The target is a bacterial B box-type domain-containing protein, possibly just one domain of a longer chain. Its site is made mostly of loops, bordered by strands and helices, and mixes exposed hydrophobic side chains with charged and polar ones. The binder is an antibody Fv. All structures and binding changes described here are predictions from a computational model, not experimental observations.

Target sequence: MFCRFHPDREAHIHCQKMGYYYCQECLDNCQACTDPCAYCKFRQGCVIWELCRKEAKRRCQEQRQAKNC

Starting Fv: VH: QVQLVQSGAEVKKPGSSVKVSCKASGGSSSDLDISWVRQAPGQGLEWMGWIVSVVRRTNYAQKFQGRVIITADESSNTAYMELNSLKSEDTAVYYCAKAVAPPVRDSGGGYYSVLAIWGQGTMVTVSS VL: DIVLTQTPLSLPVSLGDQASISCRSSQSLLDSYGNTNLHWYLQKPGQSPKLLIYKVSNRLSGVPDRFSGSGSGTDFTLKISRVEAEDLGVYFCSQELRGARETFGAGTKLELK

In silico complex, binder last:
Amino acid sequence: MFCRFHPDREAHIHCQKMGYYYCQECLDNCQACTDPCAYCKFRQGCVIWELCRKEAKRRCQEQRQAKNC
Amino acid sequence: QVQLVQSGAEVKKPGSSVKVSCKASGGSSSDLDISWVRQAPGQGLEWMGWIVSVVRRTNYAQKFQGRVIITADESSNTAYMELNSLKSEDTAVYYCAKAVAPPVRDSGGGYYSVLAIWGQGTMVTVSS
Amino acid sequence: DIVLTQTPLSLPVSLGDQASISCRSSQSLLDSYGNTNLHWYLQKPGQSPKLLIYKVSNRLSGVPDRFSGSGSGTDFTLKISRVEAEDLGVYFCSQELRGARETFGAGTKLELK
């Protein structure tokens, strides 16, 4: 499988909700949870959420504030 | 139900640029995850690129790299596609499209990222 | 790059006929979770494409059951059991195996004889 954001790289980090794969760089930069405001039934056991939940929550708050302007 | 409404048709000269807007409205999804696809008259569909606004990522097809700029304005819930250095071969209908997850009851338990919502299209004509 | 080859490019029919459209992929579309990322769209004249079937065989809500998809690996088929006037147009297969970089078949025009 290939990375969503780097299509020429093989990738093994999987977002079960969205069906995309990501390389290690995308995980390290916390760019693999791309709908952070929405419900996700896979959060328990999700390596992306486990490692990136603080950044995902920050992005959700930032997105909500932008739309309220 | 999410709807995508695009700006109106444009007539352009070779060498100029065009910027097409795509406003997302309605529905429960608030993210600007927008793909751009074009269709020349009598031809098939050609993917140009996408934006994932929440993580500020864009990706362009190699054919358009250096000529296309895809942006988003989250406050107006609008994505834009700008194509520079226009040629007559760029005459096409330009579509924006948005992926939505299909119903969860399908097998595998995951949502699928498939382009289910399409704008009405924007005709761009490049002629001298 | 993954190439999708559709056959036929033009399919003349009478209303009520069965129709069968083939899509062949240059590579297997099976992912590591057992999903096959092949989709079917219909574009009616003057309209944007509309999704009919996702992941080979799953009809989108509101798509009539006369539409069915089948296939595996590299060889896929869309069937219409009884063609109606509203089914006329161009059918595209698409795939998104590599990071949502979609590619499309050239299309099959379903048209009246």
């Amino acid at each position: 499988m290939f990375c969503r954001f780097h299509p020429d790289r093989e990738a093994h980090i999987h977002c079960q909700k969205m069906g995309y794969y990501y390389c290690q760089e995308c995980l390290d930069n916390c760019q693999a949870c791309t709908d952070p405001c929405a419900y996700c039934k896979f959060r328990q056991g999700c390596v992306i959420w486990e490692l990136c939940r603080k950044e995902a929550k920050r992005r959700c708050q930032e997105q909500r504030q932008a739309k309220n302007c | 139900q999410v709807q995508l409404v695009q700006s109106g048709a444009e007539v352009k000269k070779p060498g100029s640029s065009v910027k097409v807007s795509c406003k997302a409205s309605g529905g429960s999804s608030s993210d600007l995850d927008i793909s751009w696809v074009r269709q020349a008259p009598g031809q098939g569909l050609e993917w140009m690129g996408w934006i994932v606004s929440v993580v500020r990522r864009t990706n362009y097809a190699q054919k358009f790299q250096g000529r296309v700029i895809i942006t988003a304005d989250e406050s107006s819930n609008t994505a834009y596609m700008e194509l520079n250095s226009l040629k007559s071969e760029d005459t096409a209908v330009y579509y924006c499209a948005k992926a939505v997850a299909p119903p969860v009851r399908d097998s595998g338990g995951g949502y699928y990222s498939v382009l289910a919502i399409w704008g009405q299209g924007t005709m761009v004509t490049v002629s001298s | 790059d993954i190439v999708l080859t559709q056959t036929p490019l033009s399919l003349p029919v009478s209303l009520g006929d069965q129709a069968s459209i083939s899509c062949r992929s240059s590579q297997s579309l099976l992912d590591s979770y057992g999903n096959t990322n092949l989709h079917w769209y219909l574009q009616k004249p003057g309209q944007s494409p509309k999704l009919l079937i996702y992941k080979v065989s799953n009809r989108l809500s509101g798509v009539p059951d006369r539409f069915s998809g089948s296939g595996s690996g590299t060889d896929f088929t869309l069937k219409i059991s009884r063609v109606e006037a509203e089914d006329l147009g161009v059918y595209f297969c698409s795939q998104e195996l590599r990071g949502a970089r979609e590619t499309f078949g050239a299309g099959t025009k379903l048209e009246l004889k």

Heavy- and light-chain residues carry the prefixes H: and L:, and unprefixed residues belong to the target. Numbering runs sequentially along each chain and follows no antibody scheme. Each step mutates the incumbent, the best design so far, and is compared with it.

Step 1 makes H:p.Trp50Tyr in CDR-H2 and is predicted to impair binding. The tryptophan rests against Phe5, an aromatic residue in the target's N-terminal loop. Tyrosine is also aromatic, but its smaller ring may cover Phe5 less well. The variant cannot be placed reliably on the target, so its contacts are unknown. The starting design remains the incumbent.

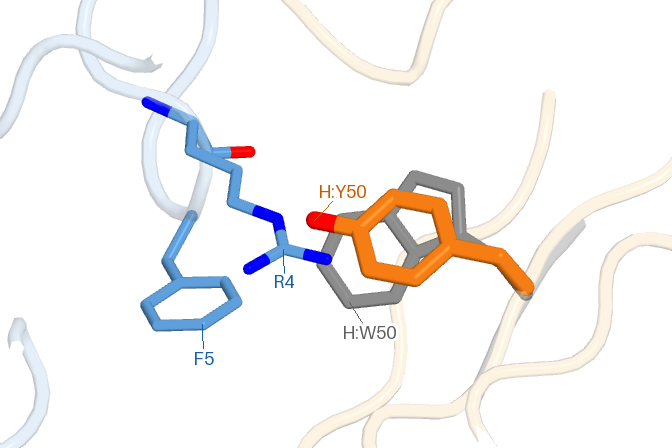
H:p.Trp50Tyr overlaid on the incumbent's pose near Arg4 and Phe5, with the old side chain gray, the new one orange and target residues blue. In every panel, a dashed line is a polar contact in that particular model; the text counts only contacts that most of the models share.

Step 2 combines H:p.Arg105Tyr + H:p.Gly110Asp in CDR-H3, for a predicted loss. H:Arg105 has no lasting contact with the target, and H:Gly110 only grazes Gln16 and Lys17. An aspartate could in principle pair with Lys17, but replacing glycine also restricts the loop's backbone. With no dependable pose and both mutations made together, the cause stays open. Neither is kept.

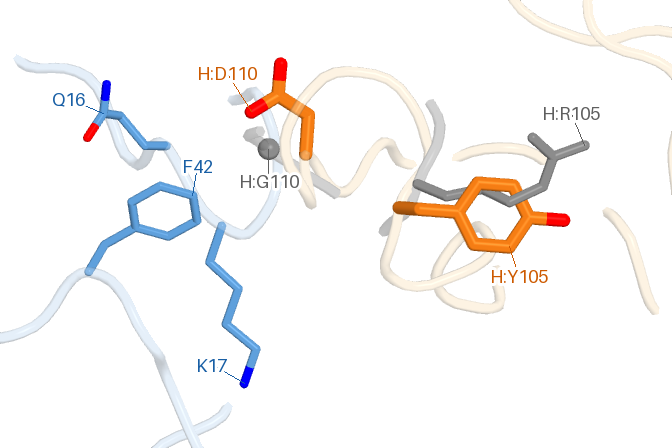
H:p.Arg105Tyr + H:p.Gly110Asp overlaid on the incumbent's pose, with Gln16, Lys17 and Phe42.

Step 3, L:p.Gly99His in CDR-L3, is predicted to stabilize the complex. Glycine merely brushes Phe2, Cys3 and Arg4, whereas the histidine ring lies against Arg4 and Tyr20. The heavy chain gains contacts too: H:Trp50 reaches Arg4, H:Arg57 forms a salt bridge with Glu25, and H:Asn59 hydrogen-bonds to the Phe5 backbone. The benefit may come from the ring itself or from this wider resettling. The variant becomes the incumbent.

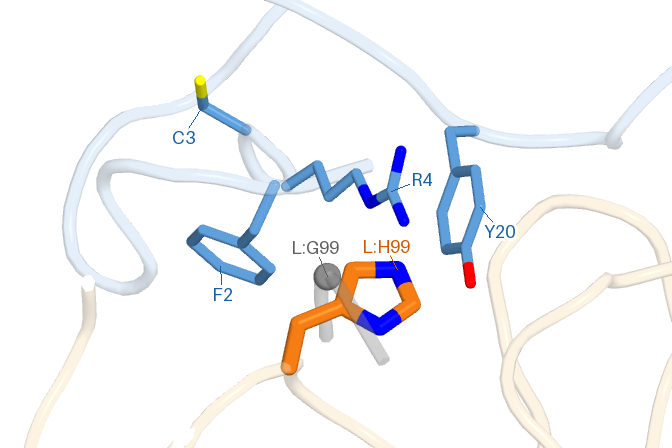
L:p.Gly99His with Phe2, Cys3, Arg4 and Tyr20.

Step 4 tests H:p.Asp31Tyr + L:p.His99Trp and scores far below the incumbent. The first mutation removes a CDR-H1 negative charge close to Asp35, which on its own looks helpful. The second puts a larger ring where histidine meets Arg4 and Tyr20. Either bulky residue might crowd the interface, but the modelled arrangement is too uncertain to tell. Both are dropped.

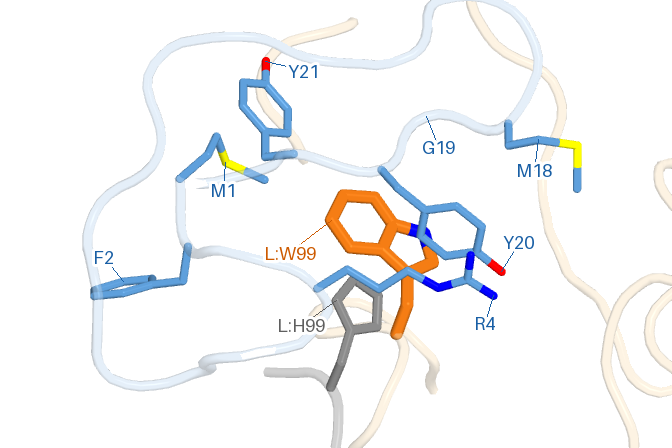
L:p.His99Trp with Met1, Phe2, Arg4, Met18, Gly19, Tyr20 and Tyr21.

Step 5, H:p.Asp31Tyr + L:p.Ser32Lys, is expected to be a much weaker binder. Besides replacing the aspartate near Asp35, it puts a long, positive side chain in CDR-L1, where serine only skims Met1. No trustworthy pose emerges. H:Tyr31 has now appeared in two poor variants, but always with another mutation, so its own effect is unresolved. The incumbent is unchanged.

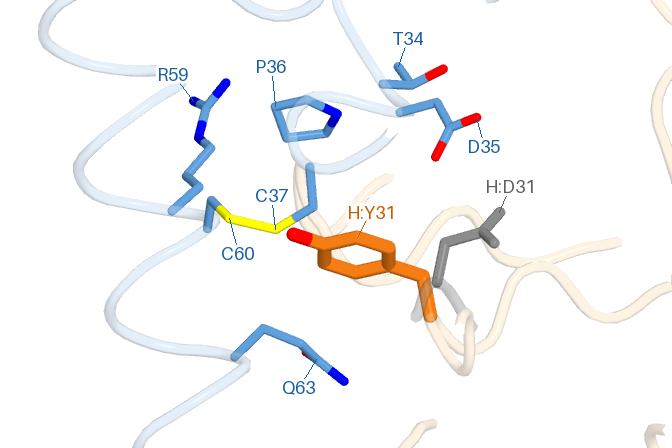
H:p.Asp31Tyr with Thr34, Asp35, Pro36, Cys37, Arg59, Cys60 and Gln63.

Step 6 makes L:p.Ser32Lys alone, and the predicted loss is large. The lysine is therefore enough to account for the previous result without H:Tyr31. The variant's placement is again uncertain, but a long cation may be unwelcome beside the hydrophobic side chain of Met1. Even a position that scarcely meets the target can be sensitive. Serine stays.

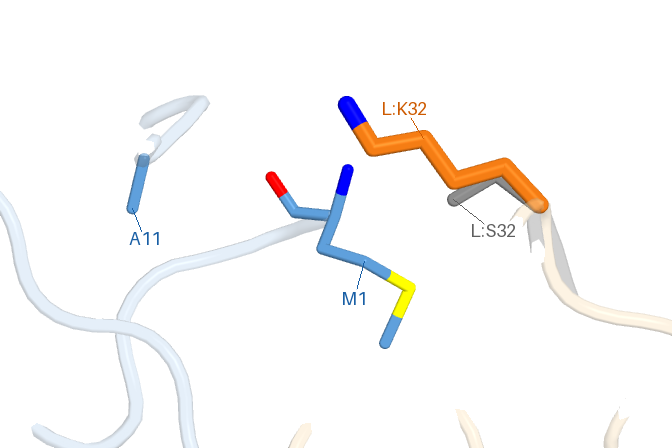
L:p.Ser32Lys overlaid on the incumbent's pose, with Met1 and Ala11.

Step 7 pairs H:p.Trp50Asn + L:p.Asp31Trp and is predicted to destabilize the complex severely. H:Trp50 currently touches both Arg4 and Phe5, a surface that a small amide would struggle to cover. L:Asp31 sits against Met1, where tryptophan adds considerable bulk. Losing the heavy-chain ring would fit step 1, but the mutations are not separated and no clear pose is found. Neither is carried forward.

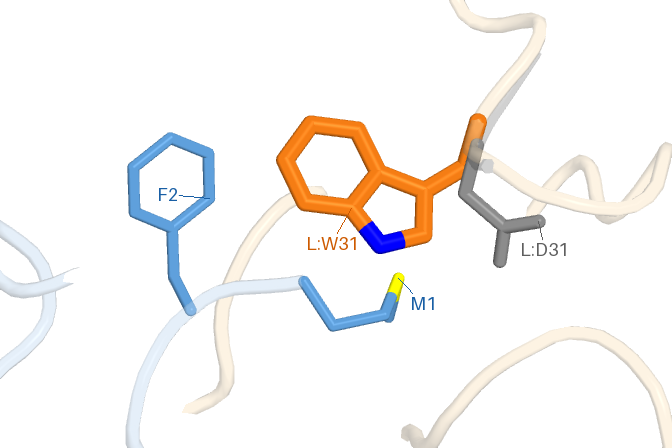
L:p.Asp31Trp overlaid on the incumbent's pose, with Met1 and Phe2.

Step 8 introduces H:p.Ser30Asn + H:p.Pro102Thr and gives a large predicted gain. In CDR-H1, H:Ser30 hydrogen-bonds to Gln63 and Lys67 on a target helix; asparagine retains just the backbone bond to Gln63. Position 102, in CDR-H3, makes no persistent contact as either residue. The new interactions lie elsewhere: H:Asp31 meets Asp35, H:Tyr111 meets Phe42, and H:Ser113 bonds backbone to backbone with Met18. Meanwhile, the heavy-chain contacts gained in step 3 disappear.

Replacing proline may let CDR-H3 settle closer to the target, but neither mutation is tested alone, so the credit belongs to the pair. Both enter the incumbent.

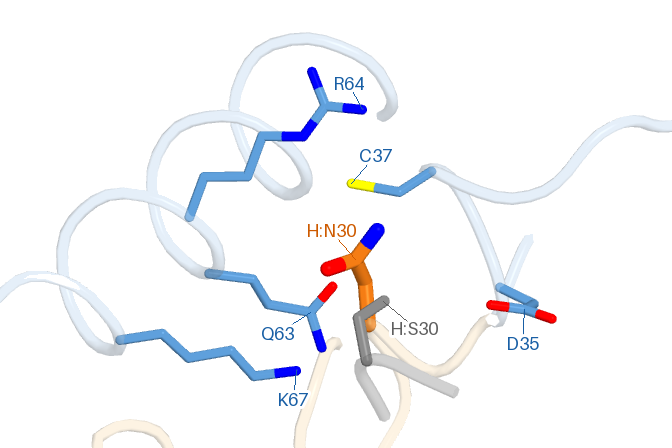
H:p.Ser30Asn with Asp35, Cys37, Gln63, Arg64 and Lys67.

Step 9, H:p.Arg56Asn in CDR-H2, is predicted to impair binding sharply. In the incumbent, this arginine forms a salt bridge with Glu62 on the helix. Asparagine is shorter and neutral, so it cannot supply the same pairing. That is a plausible cause, although the variant has no reliable pose to confirm it. Arginine is retained.

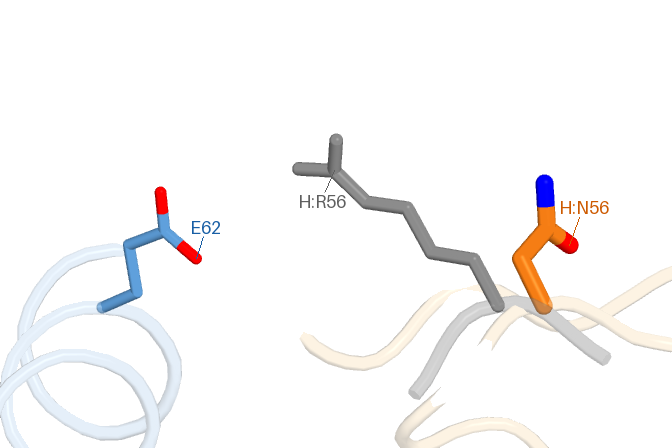
H:p.Arg56Asn overlaid on the incumbent's pose, with Glu62.

Step 10 makes H:p.Tyr111Arg in CDR-H3 and scores well below the incumbent, a large drop. Tyrosine suits this spot in two ways, hydrogen-bonding to Lys41 and leaning on Phe42. Arginine gives up both and brings a positive charge close to Lys41. Its backbone bonds to those of Gln16 and Gly19, and H:Trp50 regains Arg4, but these apparently cannot offset the repulsion and lost aromatic packing. The mutation is discarded.

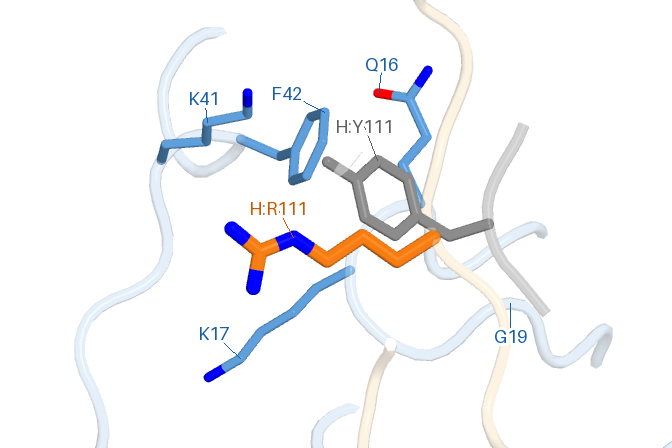
H:p.Tyr111Arg with Gln16, Lys17, Gly19, Lys41 and Phe42.

Step 11, H:p.Asn30Tyr + H:p.Trp50Ile, produces a large predicted loss. Tyrosine adds bulk where the H:Asn30 backbone bonds to Gln63, and isoleucine removes the ring beside Phe5. The model cannot settle on a bound arrangement, and either mutation could be responsible. Still, aromatic, polar and aliphatic replacements for H:Trp50 have all now featured in poorer variants. The incumbent stands.

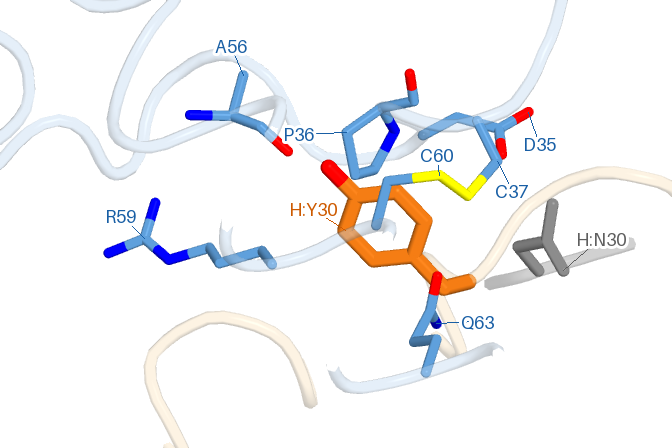
H:p.Asn30Tyr overlaid on the incumbent's pose, with Asp35, Pro36, Cys37, Ala56, Arg59, Cys60 and Gln63.

Step 12 tries L:p.Arg98Trp in CDR-L3, which is predicted to destabilize the complex greatly. The arginine lies along Phe2 and Pro7, hydrogen-bonds to the Pro7 backbone and forms a salt bridge with Asp8. Tryptophan offers nonpolar surface but lacks the charge and the flexible reach. The variant's contacts are undetermined, though the result suggests this loop prefers a side chain that does both packing and polar work. L:Arg98 stays.

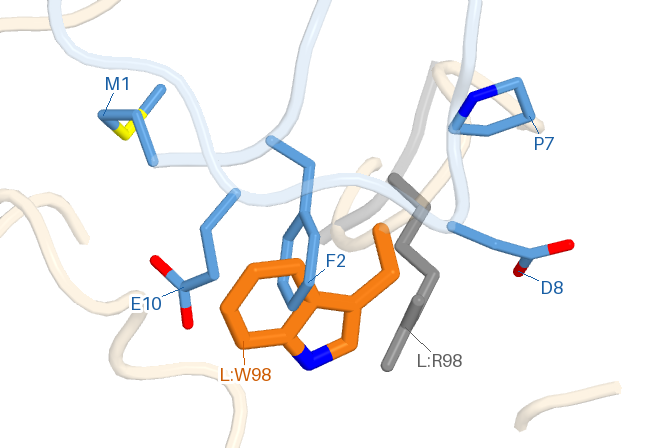
L:p.Arg98Trp overlaid on the incumbent's pose, with Met1, Phe2, Pro7, Asp8 and Glu10.

Step 13 joins H:p.Asn30Ser + H:p.Val52Asn and is expected to be a far weaker binder. The first mutation restores the starting serine near Gln63. The second puts a polar amide in CDR-H2 where valine nestles against Phe5 and Thr34, which could be costly on a largely nonpolar surface. No credible pose results, and the accompanying mutation means this is not a clean test of H:Asn30. Both are set aside.

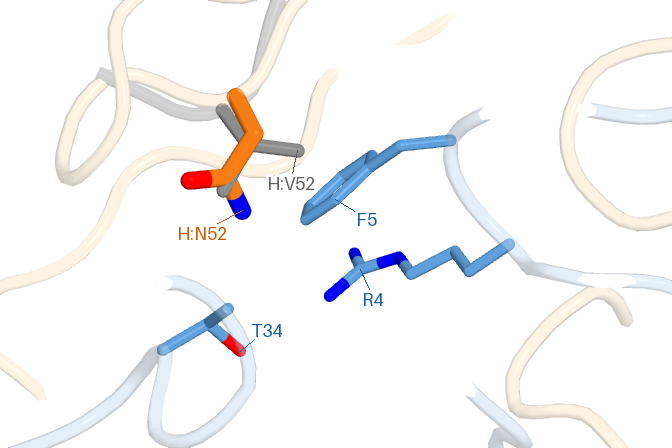
H:p.Val52Asn overlaid on the incumbent's pose, with Arg4, Phe5 and Thr34.

Step 14, H:p.Val52Tyr + L:p.Asp31Pro, scores far below the incumbent. Tyrosine keeps Phe5 and Thr34 and adds Arg4, while proline still touches Met1. H:Ala101 gains Met18, and H:Tyr111 gains a backbone bond with Lys17. However, H:Val54 loses Thr34, H:Val55 loses Arg59 and H:Asp31 loses its packing with Asp35. The larger ring may displace its CDR-H2 neighbours, or proline may distort CDR-L1; the two cannot be told apart here. Neither is kept.

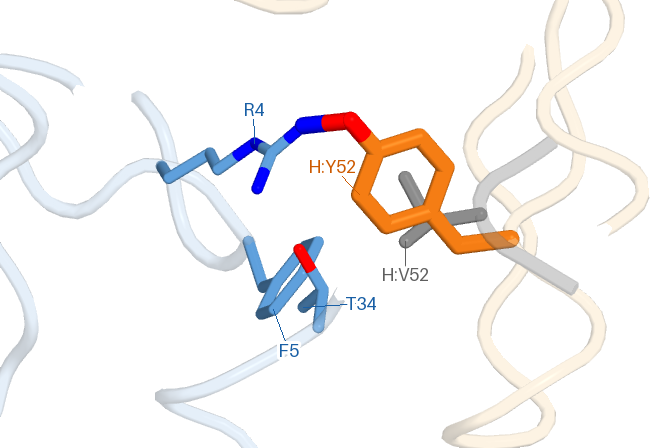
H:p.Val52Tyr with Arg4, Phe5 and Thr34.

Step 15 makes L:p.His99Gly, reversing step 3, and is predicted to improve binding. The histidine's contacts with Arg4 and Tyr20 go, and glycine supplies nothing lasting in their place. On the heavy chain, the H:Ser29 backbone now bonds to Gln63, H:Asn30 meets Asp35, and framework residue H:Glu74 rests on Gln63. H:Asp31 no longer sits against the similarly charged Asp35, while H:Val54 loses Arg59.

Histidine is thus favored before the step 8 mutations and glycine after them. One reading is that the ring supports the earlier fit but hinders the best seating of the altered heavy chain. The reversion becomes the incumbent.

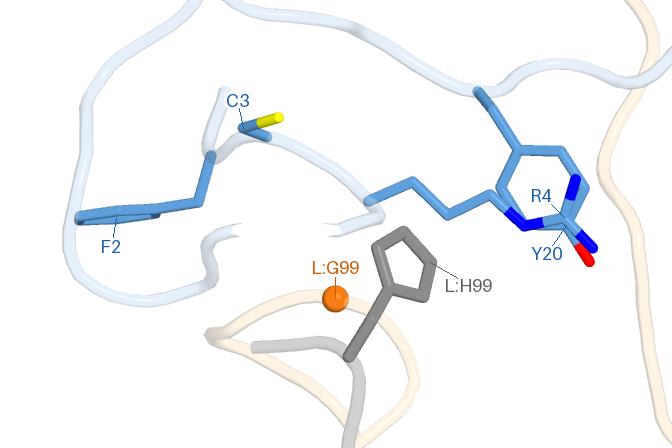
L:p.His99Gly with Phe2, Cys3, Arg4 and Tyr20.

Step 16, H:p.Ser29Phe in CDR-H1, gives a predicted loss. Serine hydrogen-bonds to Asp35 and, through its backbone, to Gln63. Phenylalanine trades these for packing with Cys37, Gln63, Arg64 and Lys67, and H:Val54 picks up Arg59 and Gln63. Yet H:Asn30 loses Asp35, and H:Asp31 returns to the vicinity of that negative charge. Broader contact seems a poor exchange for well-matched polar bonds here. Serine remains.

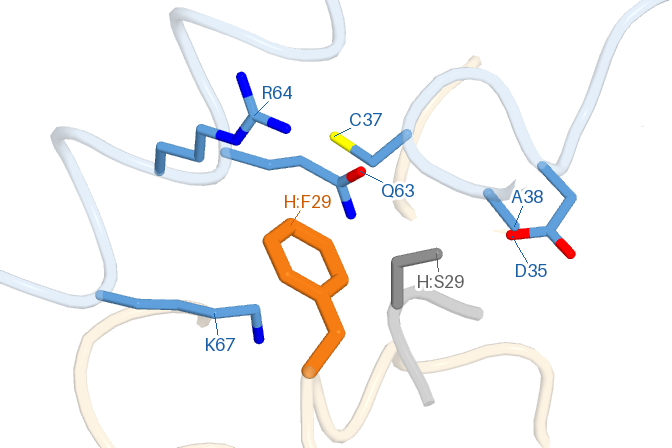
H:p.Ser29Phe with Asp35, Cys37, Ala38, Gln63, Arg64 and Lys67.

Step 17 makes L:p.Tyr33Lys in CDR-L1 and is predicted to impair binding heavily. Tyrosine covers Met1 and hydrogen-bonds to the Ala11 backbone. Lysine touches Met1 and Tyr21 but loses that bond. The heavy-chain contacts gained in step 15 also vanish, while H:Asp31 is back against Asp35 and H:Val54 against Arg59. This suggests that the tyrosine helps orient the whole Fv. The mutation is rejected.

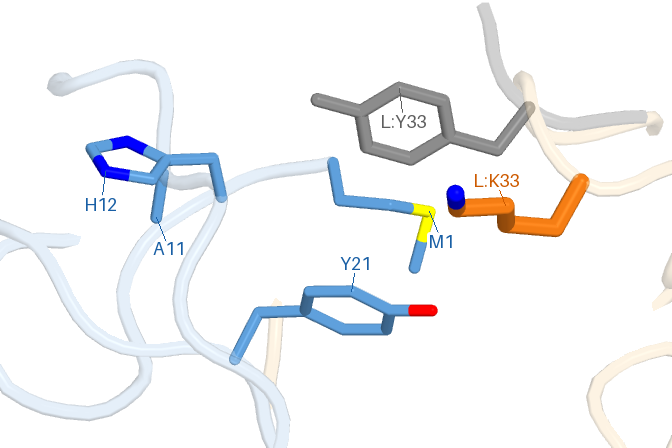
L:p.Tyr33Lys with Met1, Ala11, His12 and Tyr21.

The best design overall is the incumbent from step 15. It differs from the start only by H:p.Ser30Asn + H:p.Pro102Thr, since light-chain position 99 has returned to glycine. It is expected to be a much stronger binder than the starting Fv, although its modelled interface carries only moderate confidence.

Final Fv: VH: QVQLVQSGAEVKKPGSSVKVSCKASGGSSNDLDISWVRQAPGQGLEWMGWIVSVVRRTNYAQKFQGRVIITADESSNTAYMELNSLKSEDTAVYYCAKAVATPVRDSGGGYYSVLAIWGQGTMVTVSS VL: DIVLTQTPLSLPVSLGDQASISCRSSQSLLDSYGNTNLHWYLQKPGQSPKLLIYKVSNRLSGVPDRFSGSGSGTDFTLKISRVEAEDLGVYFCSQELRGARETFGAGTKLELK

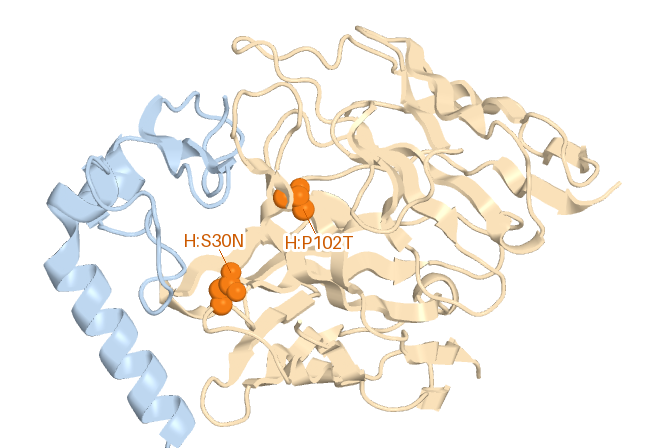
The whole final complex, with the target pale blue, the binder pale orange and the side chains that differ from the start as orange spheres.

For this target, the predictions favor hydrophobic cover over Phe5 and Thr34, supplied by the large ring of H:Trp50 and the compact valines H:Val52, H:Val54 and H:Val55. Nearby, H:Arg57 bonds to Gln31 and H:Asp33 pairs with Arg4, though these two are never varied. Around Asp35, Gln63 and Lys67, the model prefers small polar residues at H:Ser29 and H:Asn30, supported by the framework's H:Glu74 and H:Asn77. H:Asn30 is favored together with H:Thr102.

Tyrosines that both pack and hydrogen-bond are preferred at H:Tyr111, facing Lys41 and Phe42, and at L:Tyr33, facing Met1 and Ala11. H:Ser113 adds backbone pairing with Met18. Arginine is favored at H:Arg56 and L:Arg98, even though their earlier salt bridges to Glu62 and Asp8 are not among the final contacts.

The predictions argue against lysine in CDR-L1 beside Met1, a positive charge next to Lys41, a bulky ring in place of H:Ser29 and a smaller replacement for H:Trp50. They also tend to favor fits that keep H:Asp31 away from Asp35. Extra contacts alone do not guarantee a predicted gain, and the preference at light-chain position 99 depends on the rest of the design.